# Tuning an antibody Fv against a fungal rhodanese domain

The target was a rhodanese domain-containing protein from a Sordariomycetes fungus, possibly just one domain of the full protein.

Target sequence: MATIGSLERVSAASLSQILLGAKERAASGDPTIAIIDVRDDDYIGGHIKGSVNVPSRTLDAMLPTLVRQLQDKETVVFHCALSQQRGPAAALRYIREKEAVERAAAEKKEAAAGADGVDQEGGGGGGGGGGGDGKVQKVVVLDRGFVGWQEVYGTDERLTEGYRKELWEDGYQG

Starting Fv: VH: QVQLVQSGAEVAKPGTSVKLSCKASGYTSFDLPFQWVKQRPGQGLEWIGTILAGPRLAGYAQKFQGKATLTADKSSKTVYMHLSSLASEDSAVYYCAREAEDDYGGMGYWGQGTSVTVSS VL: DIVMTQSHLSMSTSLGDPVSITCKASQDIFGDVAWYQQKPGQSPRRLIYSAIKRSIGVPDRFTGSGAGTDFTFTISSVQAEDLAVYYCQQDYSAPWTFGGGTKLEIK

Computed backbone of the complex, before any changes:
Amino acid sequence: MATIGSLERVSAASLSQILLGAKERAASGDPTIAIIDVRDDDYIGGHIKGSVNVPSRTLDAMLPTLVRQLQDKETVVFHCALSQQRGPAAALRYIREKEAVERAAAEKKEAAAGADGVDQEGGGGGGGGGGGDGKVQKVVVLDRGFVGWQEVYGTDERLTEGYRKELWEDGYQG
Amino acid sequence: QVQLVQSGAEVAKPGTSVKLSCKASGYTSFDLPFQWVKQRPGQGLEWIGTILAGPRLAGYAQKFQGKATLTADKSSKTVYMHLSSLASEDSAVYYCAREAEDDYGGMGYWGQGTSVTVSS
Amino acid sequence: DIVMTQSHLSMSTSLGDPVSITCKASQDIFGDVAWYQQKPGQSPRRLIYSAIKRSIGVPDRFTGSGAGTDFTFTISSVQAEDLAVYYCQQDYSAPWTFGGGTKLEIK
């Protein structure tokens, strides 16, 4: 069972290398990483390039859609300003919603198989319905959030969009 | 300043659908969340859902799952709500609304409302 | 879902008198409350946000107070144009929810 304390974290340095490497590979295919920024009124002064802002106060209503839209991503990164409260909470809620969606899908496939009266005895190979996923999506938290990110990568236009250095010169006031 | 202009009144038969629109104009980012709110005659306000127009993400109150579908067209700065399988309880005024950029909290801008009347 | 309860469906007052409208949340929402005024045939208008902050262009006689679960909206001196239905609303967590509304009437 995932908990706040068991959530995996990624450093800004590691994430930057993943994003720069993905851009080189993306010339031939889709990005494999998604970054979800759950900042609310403090979503100012820039953001990680390619990230999507899903304000934390909207998140619970968005979770079913978000799980569905991100299902093909290998890694999903959550963060807020500091990644101490909203970011970790968002990651945990996403994991729990993903598990709930997977359970519901498995139950629906099992019910449909029973309703058809089709016996599963001959279907050792999964009978086309193999409901599970063989692929485990990695859900992580960006350590130190956008505050930590911008200290290193704020001025790097390959990695940060809309950066307003003047807002950060006196440090985070959140 | 920021204006939300909604489409005109609708009269529809039970079992049909309607698509309402809400066009944003003025000095605003279209990427901020848009909200939809229902008000039945003589009754209070109900939040239907939110759409983030940029990523095309929509979330709904459970009561409106399957009833309402929110979409957006960034090029025309317009958000839409599709209401399906109309019934008498869907007769209401529907508002679009959104946050004000400088006054964060609640819904600072409201459209004029669109009346939907479902009649046999 | 967070339930927002306005205990009075209507309140009677005299012009020039103060009036206070209360709203109770079913859980701690800190200060994430907005107050709306709705006159007949009009869209809601946000008067207060973040429990205590007045929207631009809203007269000084309108104030908000409270935190946690108990919130109050006050009109210090009721005027004729203040006769409306007033709604509280939490924007702490979706689904965003409104109180049932309180209609302000003249005695």

The site combined a helical stretch from Arg57 to Leu70, loop residues Asp40, Asp41 and Val52 to Pro55, and Ile36 on a strand. Antibody residues are marked HC (heavy chain) or LC (light chain) and numbered sequentially along each chain; unmarked residues belong to the target.

All structures here were modeled, so every effect on binding is a prediction, not a measurement. Each variant was built on the current lead, initially the starting Fv, and compared with it.

## 1. HC Gly106Glu

HC Gly106, in CDR-H3, only grazed Arg57. The variant's predicted affinity sank far below that of the current lead. The glutamate found no steady partner, HC Tyr104 stopped packing against Asp40 and Arg57, and HC Leu57 lost Gln69. The loop may have needed glycine's small size or flexibility.

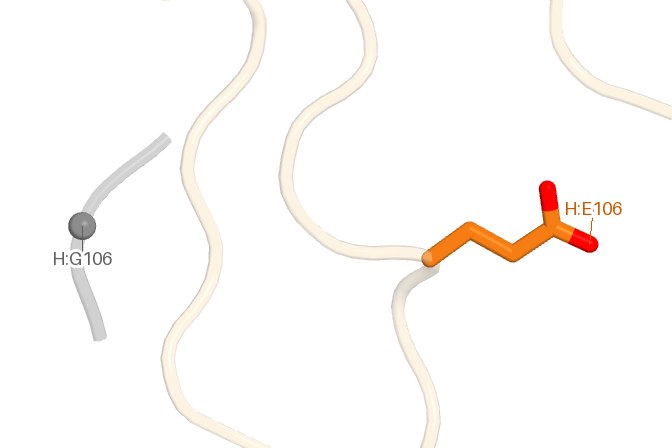
HC Gly106Glu, with the old binder laid onto the new pose and no target residue near enough to draw; close-ups show old side chains in gray, new ones in orange and target residues in blue. Each close-up shows one of several predicted models, with close polar atoms joined by dashes; the text goes by what most predictions agree on, which may be fewer bonds.

## 2. HC Thr50Ser

HC Thr50, in CDR-H2, rested against Met62. After the mutation, the Fv was predicted to hold the target much more loosely than the current lead did. The complex could no longer be modeled reliably. Serine lacks threonine's methyl group, so nonpolar bulk beside the methionine may have mattered.

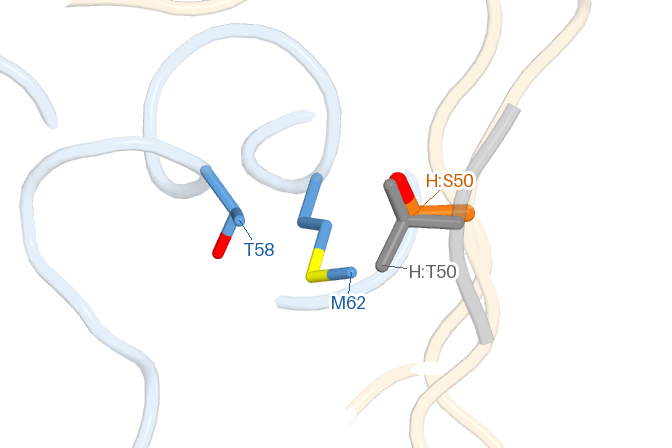
HC Thr50Ser, shown with target Thr58 and Met62.

## 3. LC Trp96Gln

LC Trp96, in CDR-L3, lay against Arg57 and hydrogen-bonded to its backbone. Relative to the current lead, glutamine weakened the modeled association. It hardly reached Arg57, while HC Leu57 traded Gln69 for Val54 and Met62. A flexible amide was probably a poor substitute for the broad indole face, which suits an arginine side chain.

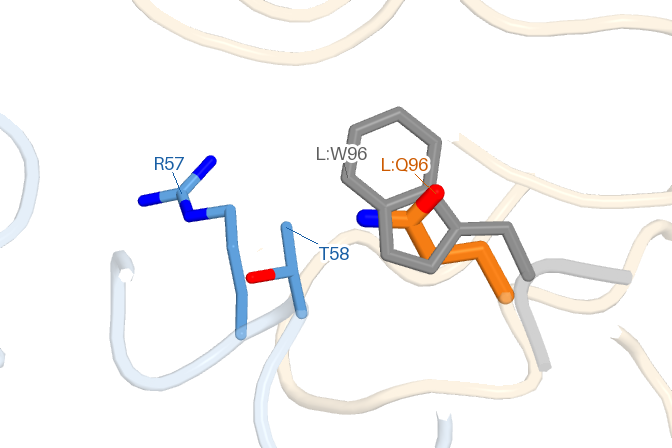
LC Trp96Gln, shown with target Arg57 and Thr58.

## 4. HC Arg56Lys + Leu57Val + Tyr104Thr

In CDR-H2, HC Arg56 brushed Gln69 and HC Leu57 leaned on Leu66 and Gln69. In CDR-H3, HC Tyr104 covered Asp40, Asp41 and Arg57, hydrogen-bonding to the arginine. The computed verdict was sharply reduced binding. No trustworthy pose emerged. Shortening two contact residues at once could explain that, but no single mutation could be blamed.

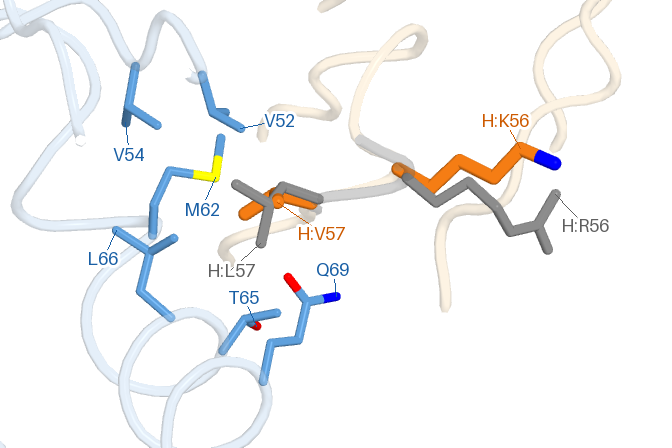
HC Leu57Val and Arg56Lys, shown with target Val52, Val54, Met62, Thr65, Leu66 and Gln69.

## 5. HC Pro33Tyr

HC Pro33, in CDR-H1, made only glancing contact with Pro55. Introducing tyrosine brought an improvement in predicted binding, and this variant became the current lead.

The tyrosine packed against Pro55 and Met62 and hydrogen-bonded to the backbone of Asn53. LC Trp96 picked up Thr58, while HC Thr50 let go of Met62 and HC Leu52 left Val54 and Pro55. The larger side chain seemed to fill space that proline could not, enough to outweigh those losses.

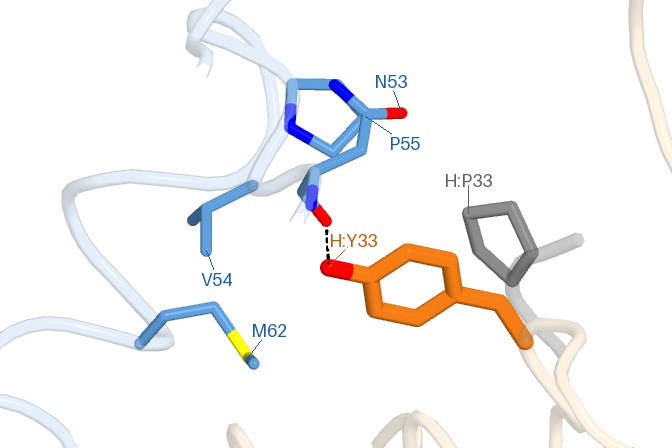
HC Pro33Tyr, shown with target Asn53, Val54, Pro55 and Met62.

## 6. HC Leu57Trp

HC Leu57 now sat against Met62, Thr65 and Leu66. The tryptophan variant's predicted affinity rose above that of the current lead, and the mutation was kept.

The indole retained Thr65 and Leu66 and extended to Ile36, Val52, Val54, Gln69 and Leu70. LC Trp96 regained its hydrogen bond to the Arg57 backbone, although the HC Arg56 backbone lost one to Gln69. Fuller burial of this largely hydrophobic patch was the likely source of the gain.

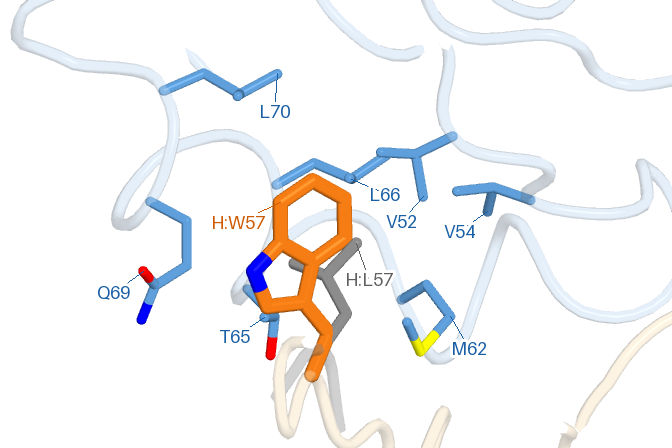
HC Leu57Trp, shown with target Val52, Val54, Met62, Thr65, Leu66, Gln69 and Leu70.

## 7. HC Asp103Ser

HC Asp103, in CDR-H3, had no persistent contact with the target. After the change to serine, the modeled Fv held on more tightly than the current lead, and replaced it. Serine made no steady contact either, so the contacts did not explain the improvement.

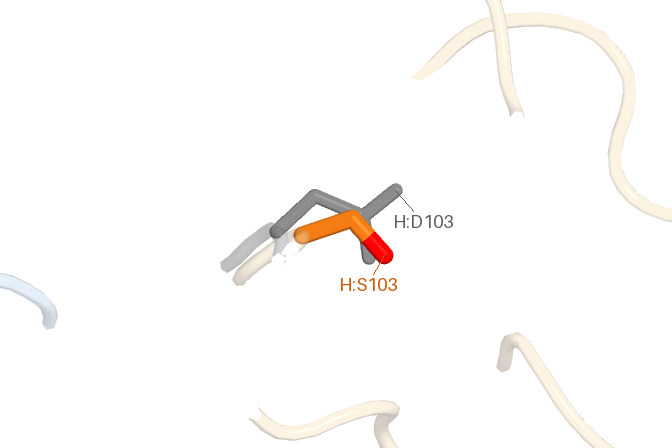
HC Asp103Ser, with no target residue near enough to draw.

## 8. LC Ser93Gly

LC Ser93, in CDR-L3, hydrogen-bonded to Asp60. Relative to the current lead, glycine greatly weakened the predicted association. The hydrogen bond disappeared, leaving only a slight touch on Arg57. Losing the hydroxyl probably hurt, and glycine may also have loosened a loop that held several contacts to the arginine.

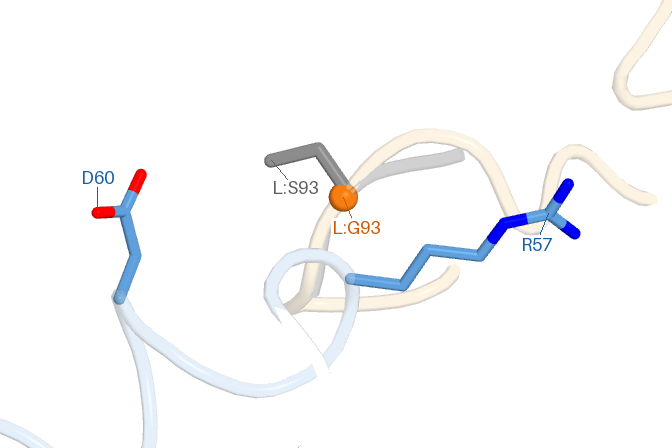
LC Ser93Gly, shown with target Arg57 and Asp60.

## 9. HC Tyr33Ile + HC Gly59Asp + LC Tyr92Phe

HC Tyr33 engaged Pro55 and the Asn53 backbone. HC Gly59, in CDR-H2, skimmed Ala61 and Met62, and LC Tyr92, in CDR-L3, skimmed Arg57. The modeled verdict was far weaker binding. With no dependable structure and three simultaneous mutations, the cause remained open, though an aspartate might have crowded the helix where glycine had fitted.

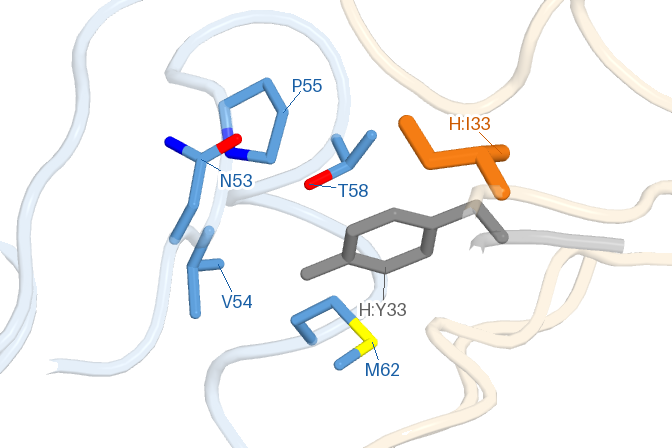
HC Tyr33Ile, with the variant laid onto the earlier design's pose, beside target Asn53, Val54, Pro55, Thr58 and Met62.

## 10. HC Thr50Leu + Arg56Asn + Ala58Pro

All three positions lay in CDR-H2. HC Thr50 by now scarcely met Met62, HC Arg56 had no steady partner, and the HC Ala58 backbone hydrogen-bonded to Thr65. Introducing the set improved predicted binding, and it was carried forward.

HC Leu50 packed against Thr58 and Met62, HC Pro58 preserved the bond to Thr65, and HC Asn56 stayed unengaged. LC Trp96 lost its hydrogen bond to the Arg57 backbone. Extra nonpolar bulk at HC position 50 would fit the earlier serine result, and proline may have stiffened the loop, but neither effect was isolated.

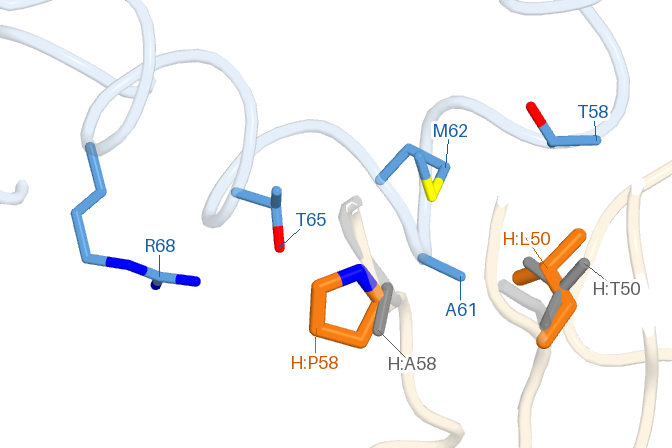
HC Ala58Pro and Thr50Leu, shown with target Thr58, Ala61, Met62, Thr65 and Arg68.

## 11. HC Gly59Glu

HC Gly59 still lay lightly against Ala61 and Met62. The glutamate variant's computed affinity fell well below that of the current lead. Its binding mode could not be settled. As with the aspartate in variant 9, there may have been no room so near the helix, and a charge close to Asp60 could have added repulsion.

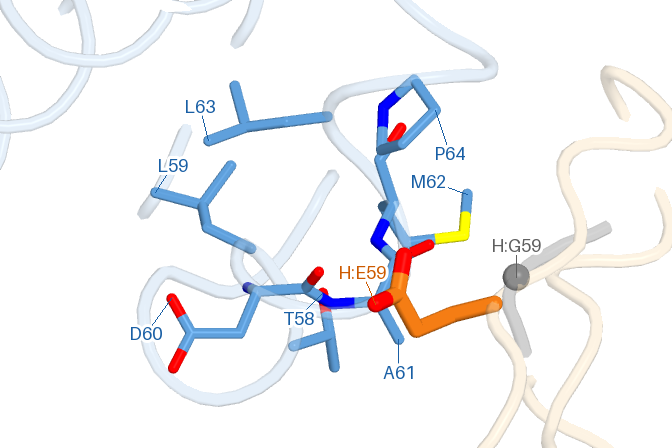
HC Gly59Glu, with the variant laid onto the earlier design's pose, beside target Thr58 through Pro64.

## 12. HC Trp57Thr

HC Trp57 spanned the patch formed by Ile36, Val52, Val54, Thr65, Leu66, Gln69 and Leu70. After the change to threonine, the Fv was expected to hold on far more loosely than the current lead. The model gave no convincing placement. A short, polar side chain presumably left the patch uncovered, consistent with the valine in variant 4.

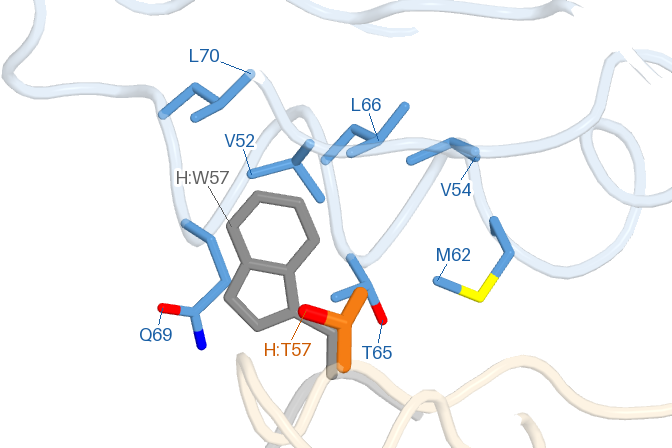
HC Trp57Thr, with the variant laid onto the earlier design's pose, beside target Val52, Val54, Met62, Thr65, Leu66, Gln69 and Leu70.

## 13. HC Tyr33Ile + Pro58Asp + Gly59Val

HC Tyr33 contacted Asn53 and Pro55, the HC Pro58 backbone bonded to Thr65, and HC Gly59 grazed Ala61 and Met62. Relative to the current lead, the combination severely weakened the predicted association. The pose was too uncertain to interpret. Replacing HC Gly59 had been enough for a large loss in variant 11, so neither of the other mutations was necessarily at fault.

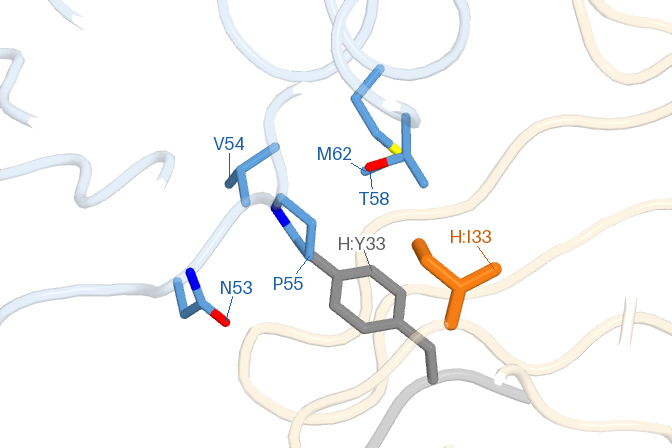
HC Tyr33Ile, shown with target Asn53, Val54, Pro55, Thr58 and Met62.

## 14. HC Tyr104Asp

HC Tyr104 lay across Asp40, Asp41 and Arg57. The predicted verdict was essentially unchanged binding, and the current lead stood. Aspartate only brushed Asp41 and Arg57. The ring's packing apparently contributed little, or attraction to the arginine offset its loss.

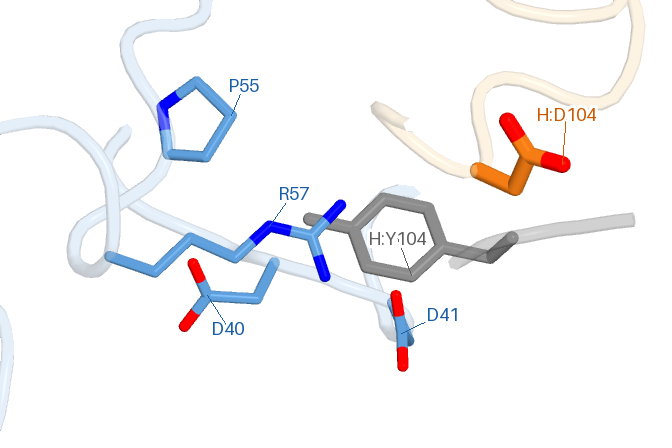
HC Tyr104Asp, shown with target Asp40, Asp41, Pro55 and Arg57.

## 15. HC Tyr33Leu

HC Tyr33 rested on Pro55 and hydrogen-bonded to the Asn53 backbone. Introducing leucine gave no real shift in predicted binding, so tyrosine stayed.

Leucine just reached Thr58, but HC Leu52 gained Val54 and Met62, and HC Pro55 gained Val52. HC Trp47 lost Ala61, and LC Asp91 lost a backbone hydrogen bond to Arg57. Repacking by CDR-H2 may have compensated, suggesting that the tyrosine's hydrogen bond was dispensable.

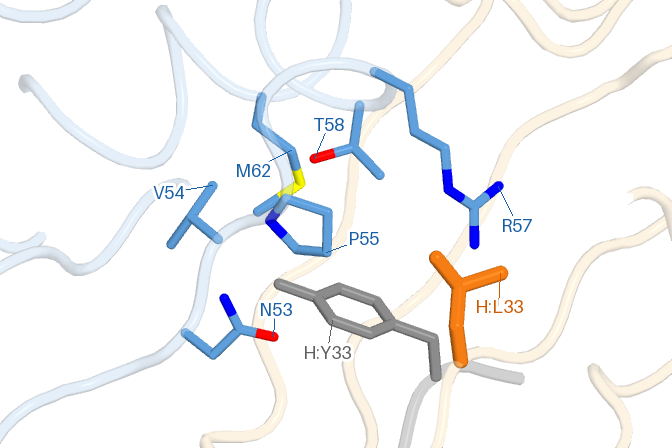
HC Tyr33Leu, shown with target Asn53, Val54, Pro55, Arg57, Thr58 and Met62.

## The resulting design

The best design was variant 10, carrying HC Pro33Tyr + Thr50Leu + Arg56Asn + Leu57Trp + Ala58Pro + Asp103Ser and an unchanged light chain. It was predicted to bind far better than the starting Fv, with a confidently modeled interface.

Final Fv: VH: QVQLVQSGAEVAKPGTSVKLSCKASGYTSFDLYFQWVKQRPGQGLEWIGLILAGPNWPGYAQKFQGKATLTADKSSKTVYMHLSSLASEDSAVYYCAREAEDSYGGMGYWGQGTSVTVSS VL: DIVMTQSHLSMSTSLGDPVSITCKASQDIFGDVAWYQQKPGQSPRRLIYSAIKRSIGVPDRFTGSGAGTDFTFTISSVQAEDLAVYYCQQDYSAPWTFGGGTKLEIK

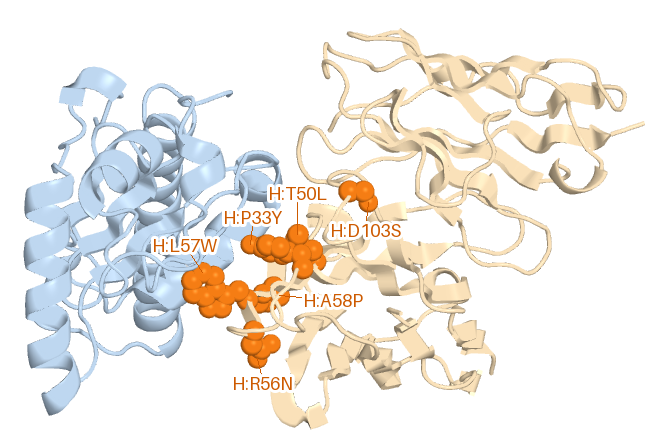
The whole final complex, with the target in pale blue, the Fv in pale orange and the side chains that differ from the start as orange spheres.

## What this target wants

The predictions favored a large aromatic, tryptophan, at HC position 57 to cover the hydrophobic patch around Val52, Val54, Leu66 and Leu70. Beside Met62 they leaned toward nonpolar bulk at HC position 50, although leucine was tested only together with HC Asn56 and HC Pro58. At HC position 33, tyrosine beat proline and leucine did about as well as tyrosine. Serine was preferred to aspartate at HC position 103, for reasons the contacts left unclear.

The light chain gathered around Arg57. LC Asp32 and LC Asp91 formed salt bridges with it and LC Ala94 paired with its backbone, though none of these was mutated. The predictions favored keeping the aromatic face of LC Trp96 against that arginine and the hydroxyl of LC Ser93 beside Asp60.

They argued against small polar residues at HC positions 50 and 57, and against replacing HC Gly59 or HC Gly106, at least with glutamate. Contact alone was a poor guide to importance: those glycines hardly touched the target, whereas the well-packed HC Tyr104 could become aspartate at little predicted cost.